# Fitting a minibinder to a LytTR domain

A surface that mixes oily side chains, charges and exposed backbone poses a chemical problem: a binder must cover the oily parts without leaving polar groups stranded from water or a partner. Here that surface belongs to a LytTR family DNA-binding domain-containing protein from Lactobacillus, and the binder is a helical protein of 86 residues.

Target sequence: MKPSDVILVRVEGGGTVIYTGKGKYFSRKRLYEVYQQLGQDFMQISKQAVVNLTCLESVEASFNGTMFLRLEHGLSDYISRKYLPEFKRYLGL

Starting binder: SYIEELEKILEEIKELFEKNRKKVKLPIVRFEFAVVEIKMNGGKVKIEDMEKLIKIYKEIARKTKVNEKKIKKILEALEKIKKEVQ

The two are predicted to dock like this:
Amino acid sequence: MKPSDVILVRVEGGGTVIYTGKGKYFSRKRLYEVYQQLGQDFMQISKQAVVNLTCLESVEASFNGTMFLRLEHGLSDYISRKYLPEFKRYLGL
Amino acid sequence: SYIEELEKILEEIKELFEKNRKKVKLPIVRFEFAVVEIKMNGGKVKIEDMEKLIKIYKEIARKTKVNEKKIKKILEALEKIKKEVQ
């Protein structure tokens, strides 16, 4: 599995789920261990999620100072307030 | 309200550049993020917000050769808001 195929990585249940355009895959590795293997196009967006920034399609306001990210292949997740400053820097804002 | 005007302008930008979406995806997301951030912070549009949005819009327009009349119309709408929020 190439890093470029990965769209979203999330902590779910007893492990980490890796979402791609072809399907989802389970890993027993911790989120930070999977993140370390993915490289420079990836950014953590919450305690429980890492996103491929090249797959980003749109953003929307959400409640409690969070923002909703829409990704390729109908995937989505929330970026928490703690991670917004780094995300904003990536966008050049 | 000015924030509602910006949301309409954002939709116009998305429509105008739809055929060139891949070339301008990132700066359109940058524009959208800036509008969403204003909404999240109470919706009051400030001059520095408009300076940022106009800069991003000019980048979008420069990357493609689409309808020059509509490009100018959108820029004029943004500049009008900027003058009014001073």

All structures and outcomes here are computed, so effects on binding are plausible estimates rather than measurements. Each step alters the current lead, the best design so far, and is compared with it. Changes carry forward only when the lead is replaced.

## 1. How do Val29Lys and Met40Phe fare together?

The pair ranks far lower, and the model cannot place the binder reliably. In the current lead, both positions lie on the second helix: Val29 rests against the target's Leu56, and Met40 against its Ala61, Gly65 and Met67. A charge beside leucine or a rigid ring replacing a flexible chain could each be responsible.

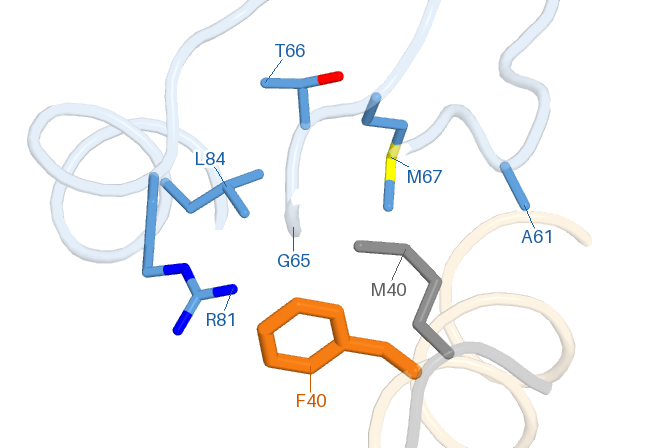
Met40Phe, overlaid on the earlier pose near target Ala61, Gly65 and Met67, with the old side chain gray, the new orange and target residues blue. In every panel, a dashed line is a polar contact in that particular model; the text goes by what most predictions agree on, which may be fewer bonds.

## 2. What does Met40Thr do?

This change ranks lower. Threonine only grazes the target's Ala61, giving up Gly65 and Met67, so it is probably too short for the patch. Elsewhere, binder Arg21 gains a salt bridge to target Glu57, while binder Val29 loses target Leu56.

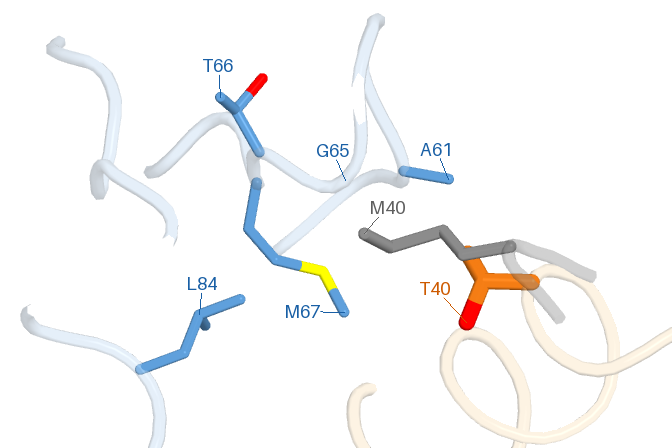
Met40Thr with target Ala61, Gly65 and Met67.

## 3. What follows from reversing a charge with Glu32Lys?

The design ranks lower. Glu32, on the binder's second helix, lies against the target's Ser58 and Val59 and hydrogen-bonds to the Val59 backbone. Lysine keeps both interactions with Val59 but loses Ser58, suggesting that glutamate's shape or charge suits this strand better.

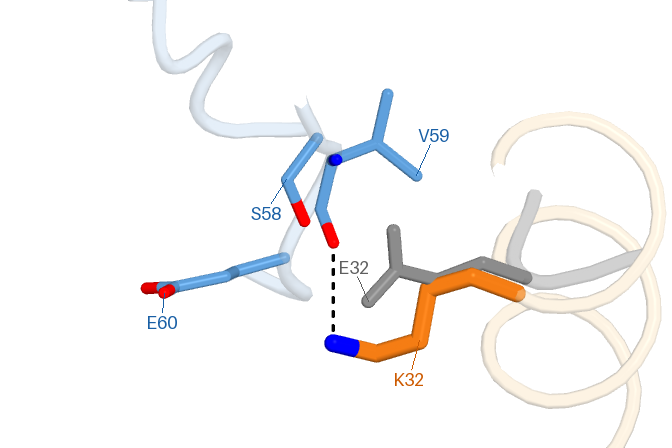
Glu32Lys with target Ser58, Val59 and Glu60.

## 4. How does Glu32Val combine with Met40Thr?

Together they rank lower. Valine, whose side chain cannot hydrogen-bond, only brushes the target's Val59, and threonine makes no lasting contact. Since Met40Thr ranks lower by itself, valine's share is unclear.

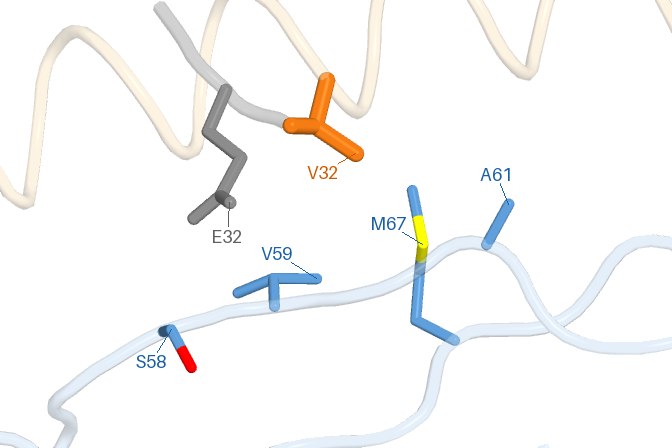
Glu32Val with target Ser58 and Val59.

## 5. What happens with Phe33Asn and Val36Ser?

The ranking falls far lower, with no dependable binding position. In the current lead, Phe33 sits among the target's Val59, Met67, Leu84, Phe87, Lys88, Leu91 and Leu93, while Val36 meets its Glu60, Ala61 and Met67. Losing the ring from that oily pocket is the likelier cause, though neither change is tested alone.

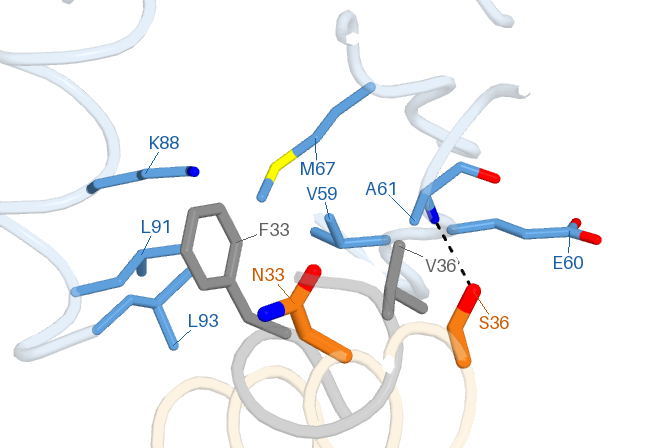
Phe33Asn and Val36Ser with target Val59, Ala61, Met67 and Leu91.

## 6. Where does Tyr57Gln leave the design?

It ranks about the same. Position 57 is on the binder's third helix, where neither tyrosine nor glutamine keeps contact with the target, which probably explains the indifference.

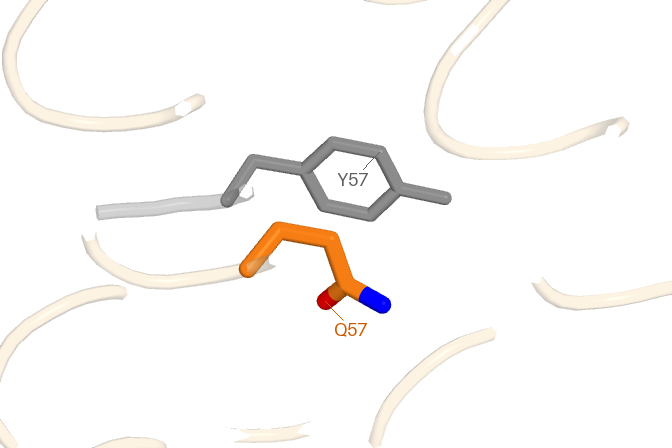
Tyr57Gln, with no target residue near enough to draw.

## 7. What is the effect of Val36Asp?

Aspartate ranks lower, and the binder's placement becomes uncertain. The change puts a negative charge where valine touches the target's Glu60, Ala61 and Met67. Repulsion from Glu60 and the cost of burying a charge are both plausible reasons.

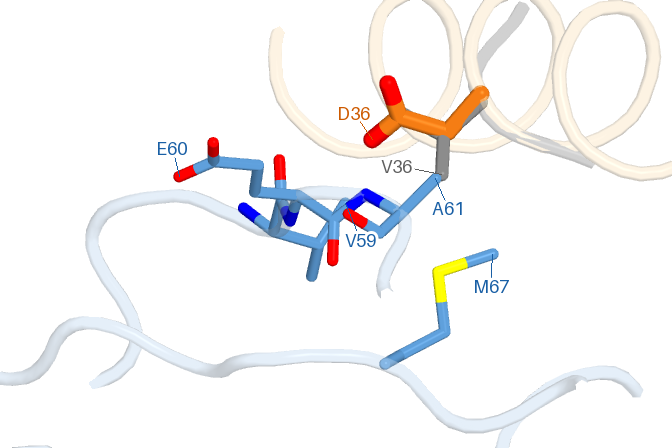
Val36Asp with target Glu60, Ala61 and Met67.

## 8. How does Lys52Asp compare?

The ranking holds about level. Lysine, on the binder's third helix, only skims the target's Leu93, so little seems lost when aspartate falls out of reach. Binder Lys25 gains a hydrogen bond to the backbone of target Leu56 as binder Val29 loses its contact with that residue.

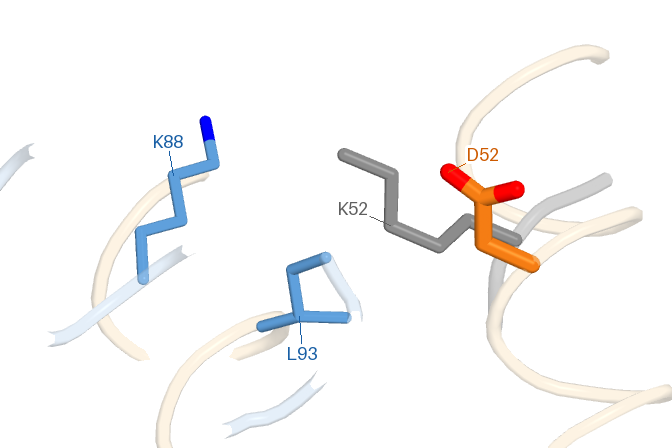
Lys52Asp with target Lys88 and Leu93.

## 9. What comes of Met40Gln with Met50Ile?

This pair ranks about even with the current lead. Glutamine, close to methionine in length, keeps the target's Ala61, Gly65 and Met67 and adds hydrogen bonds to the backbone of its Ser62 and Thr66. These may only repay the cost of taking an amide out of water. Binder position 50, on the third helix, stays clear of the target.

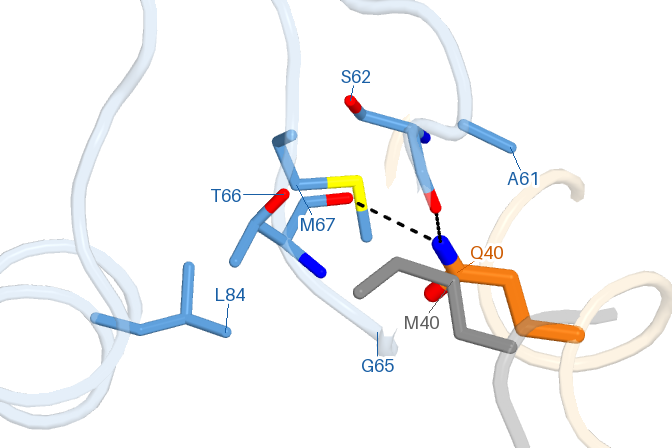
Met40Gln with target Ala61, Ser62, Gly65, Thr66 and Met67.

## 10. How do Lys25Ser and Arg30Leu affect the ranking?

They leave it essentially unchanged. On the binder's second helix, serine gives up lysine's salt bridge to target Glu72. Leucine loses arginine's hydrogen bond to the backbone of target Leu91 but nestles against Leu91 and Leu93. Either these polar links matter little or the new oily contact offsets their loss.

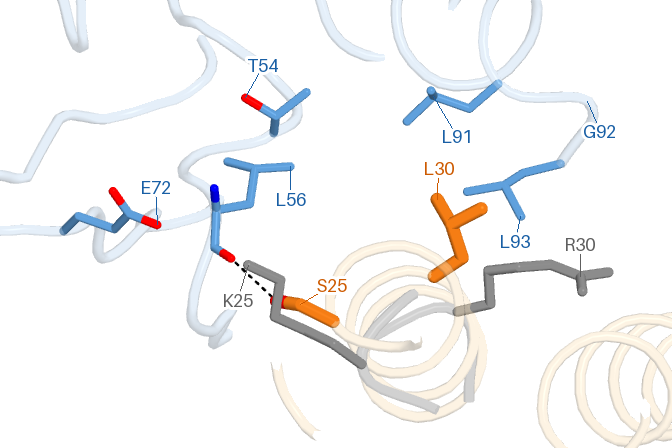
Lys25Ser and Arg30Leu with target Glu72, Leu91 and Leu93.

## 11. What do Glu32Phe and Lys52Met do together?

They rank far lower, and no trustworthy complex emerges. Phenylalanine cannot supply glutamate's hydrogen bond to the target's Val59 backbone and may crowd the strand. Methionine removes a charge near the target's Leu93, and the two effects cannot be separated here.

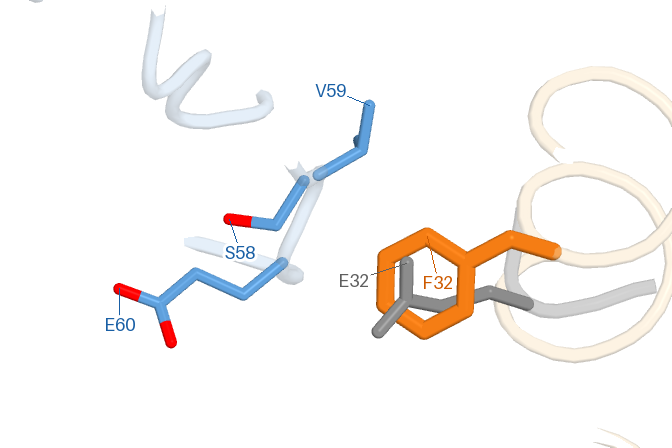
Glu32Phe with target Ser58, Val59 and Glu60.

## 12. How does Glu32Leu fare?

Leucine ranks lower, leaving the binder's position in doubt. It is roughly glutamate's size but purely hydrocarbon, which suggests that the spot beside the target's Ser58 and Val59 needs a polar partner for the backbone.

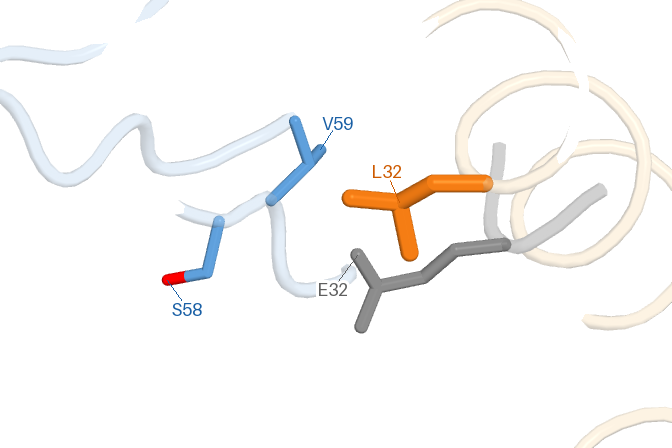
Glu32Leu with target Ser58 and Val59.

## 13. What results from Arg21Tyr and Glu32Tyr?

The combination ranks far lower and yields no reliable arrangement. Arg21, on the binder's second helix, has only a glancing contact with the target's Glu57 to lose. Earlier results make position 32 the stronger suspect, as tyrosine's hydroxyl may reach too far to replace glutamate's bond to target Val59.

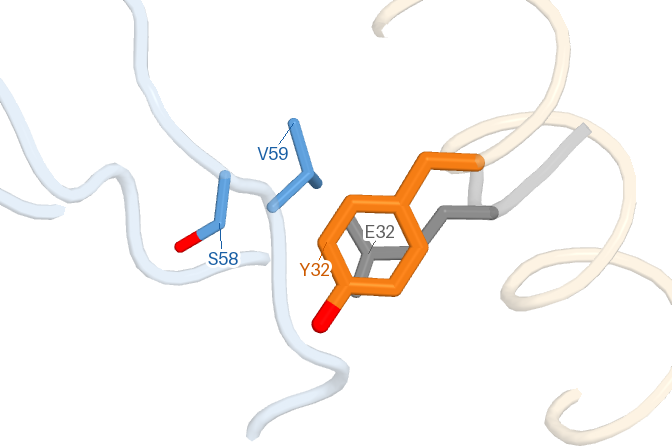
Glu32Tyr with target Ser58 and Val59.

## 14. What does Arg21Thr do?

It ranks much as the current lead does. Threonine drops the faint contact with the target's Glu57, and binder Val36 loses touch with target Glu60. Arginine therefore appears dispensable, adding to the suspicion of Glu32Tyr in the previous step.

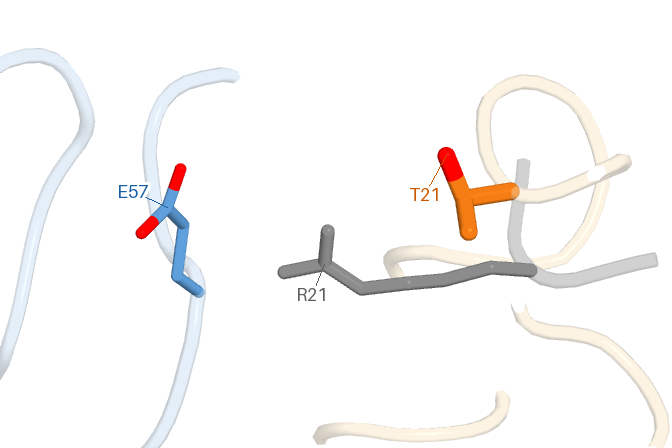
Arg21Thr with target Glu57.

## 15. What happens with Val36Gly?

Glycine ranks higher, and this design becomes the current lead. Position 36 now only brushes the target's Ala61 and Met67. Binder Lys39 takes over contact with Ala61 from Met40, and binder Glu37 settles against target Lys88. Glycine usually destabilizes helices, but here removing the side chain may let its neighbors fit better, without the charge that aspartate brings.

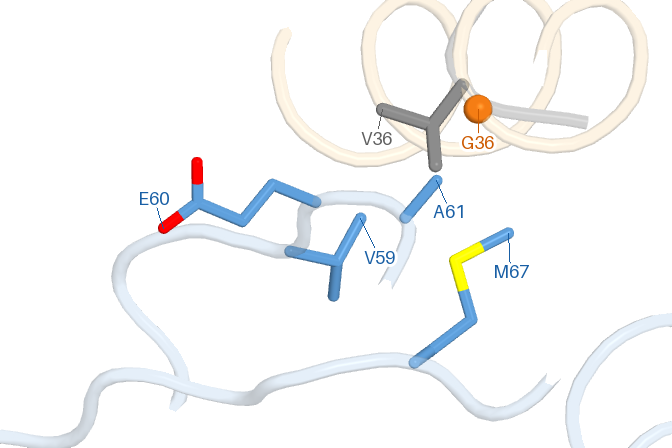
Val36Gly with target Glu60, Ala61 and Met67.

## 16. Where does Leu26Ile place the design?

It ranks higher and takes over as the current lead, keeping Gly36. Leucine, on the binder's second helix, grazes the target's Tyr90 and Leu91, and isoleucine grazes only Tyr90. Binder Lys25 also loses its salt bridge to target Glu72, and binder Arg30 its packing against target Leu91. These contacts do not explain the gain.

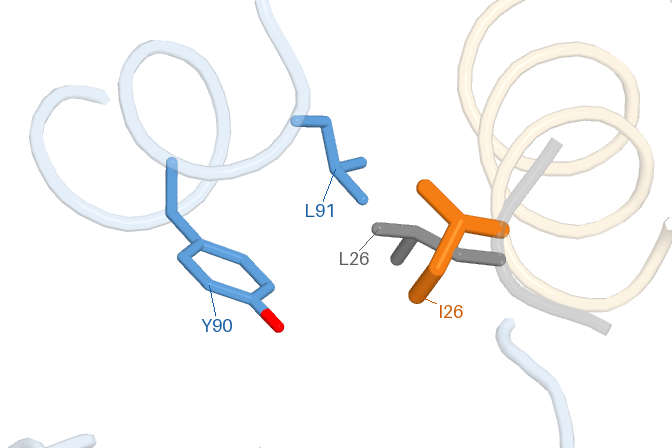
Leu26Ile with target Tyr90 and Leu91.

## 17. How do Phe33Gln and Lys39Tyr compare?

They rank far lower, with no credible docking position. Glutamine puts an amide into the target's oily pocket around Met67, Phe87 and Leu91, while tyrosine replaces the lysine lying against its Ala61. The parallel with Phe33Asn points to the lost phenylalanine, though tyrosine may contribute.

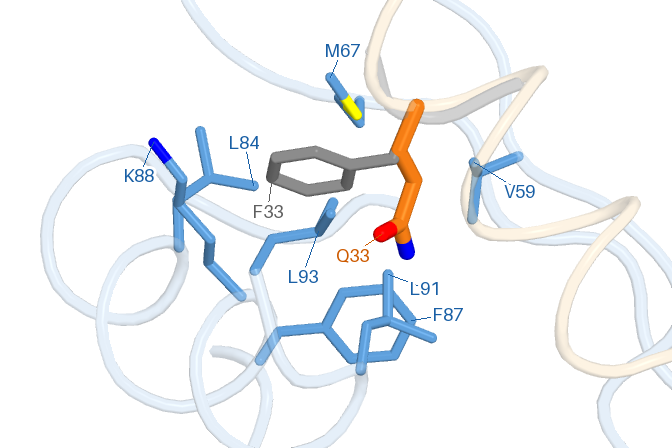
Phe33Gln, overlaid on the earlier pose, with target Val59, Met67, Phe87 and Leu91.

## 18. What does Lys52Met do by itself?

The change ranks lower. In the current lead, Lys52 sits near the target's Lys88, and methionine removes that pairing of like charges while settling against target Leu93. Binder Lys25 and Arg30 regain contacts too. All this looks favorable, so the contacts leave the drop unexplained.

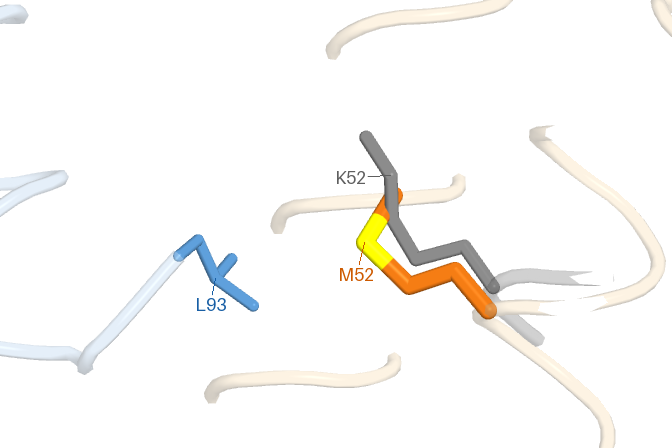
Lys52Met with target Leu93.

## 19. What comes of Ile26Phe with Met40Leu?

The pair ranks higher and becomes the current lead. Phenylalanine lies against the target's Tyr90 and Leu91, where isoleucine only skimmed Tyr90. Leucine keeps the target's Gly65 and Met67 and recovers Ala61. Binder Arg30 returns to target Leu91, while binder Lys25 loses a hydrogen bond to the backbone of target Thr54. Fuller nonpolar coverage plausibly helps, but neither change can be credited alone.

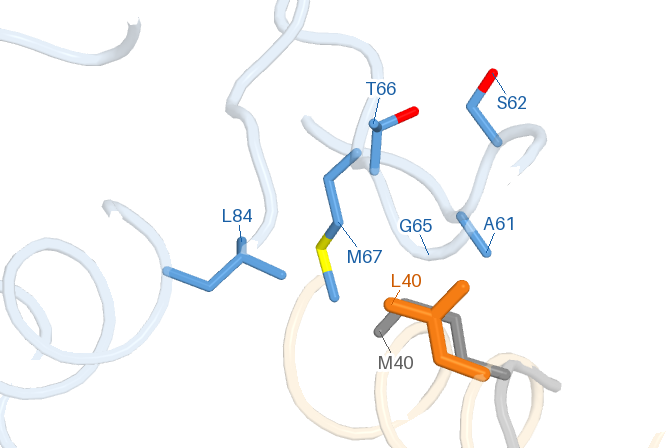
Met40Leu with target Ala61, Gly65 and Met67.

## What this target wants from a binder

The design from step 19 is the best overall. It carries Leu26Phe, Val36Gly and Met40Leu, ranks far higher than the start, and has a confidently predicted interface.

Final binder: SYIEELEKILEEIKELFEKNRKKVKFPIVRFEFAVGEIKLNGGKVKIEDMEKLIKIYKEIARKTKVNEKKIKKILEALEKIKKEVQ

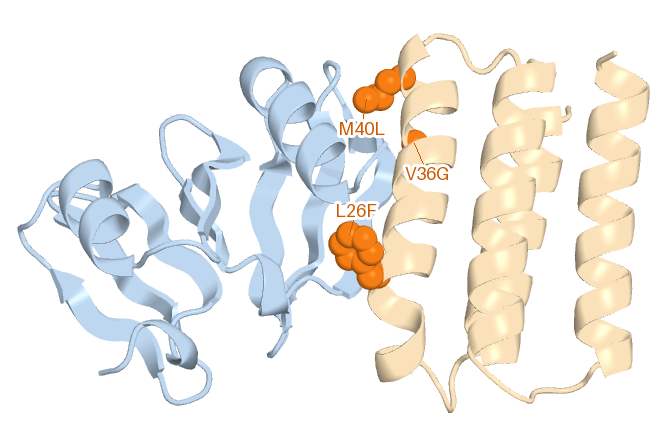
The final complex, with the target pale blue, the binder pale orange and side chains that differ from the start as orange spheres.

The predictions favor an interface carried by the binder's second helix, with Phe33 filling the pocket lined by the target's Val59, Met67, Leu84, Phe87, Leu91 and Leu93. On one side, they favor Glu32, hydrogen-bonded to the backbone of target Val59, and glycine at position 36. Binder position 40 appears to need enough reach to cover target Ala61, Gly65 and Met67, as leucine does. On the other side, the best design sets an aromatic Phe26 against target Tyr90 and Leu91, and Glu37 forms a salt bridge with target Lys88. Binder positions 21, 25, 30, 50 and 57 look more tolerant.

On the binder, the predictions argue against lysine or hydrophobic residues at 32, aspartate at 36, threonine at 40 and methionine at 52. Polar replacements at 33 also look harmful, though they appear only alongside other changes. Extra contacts alone do not guarantee stronger predicted binding.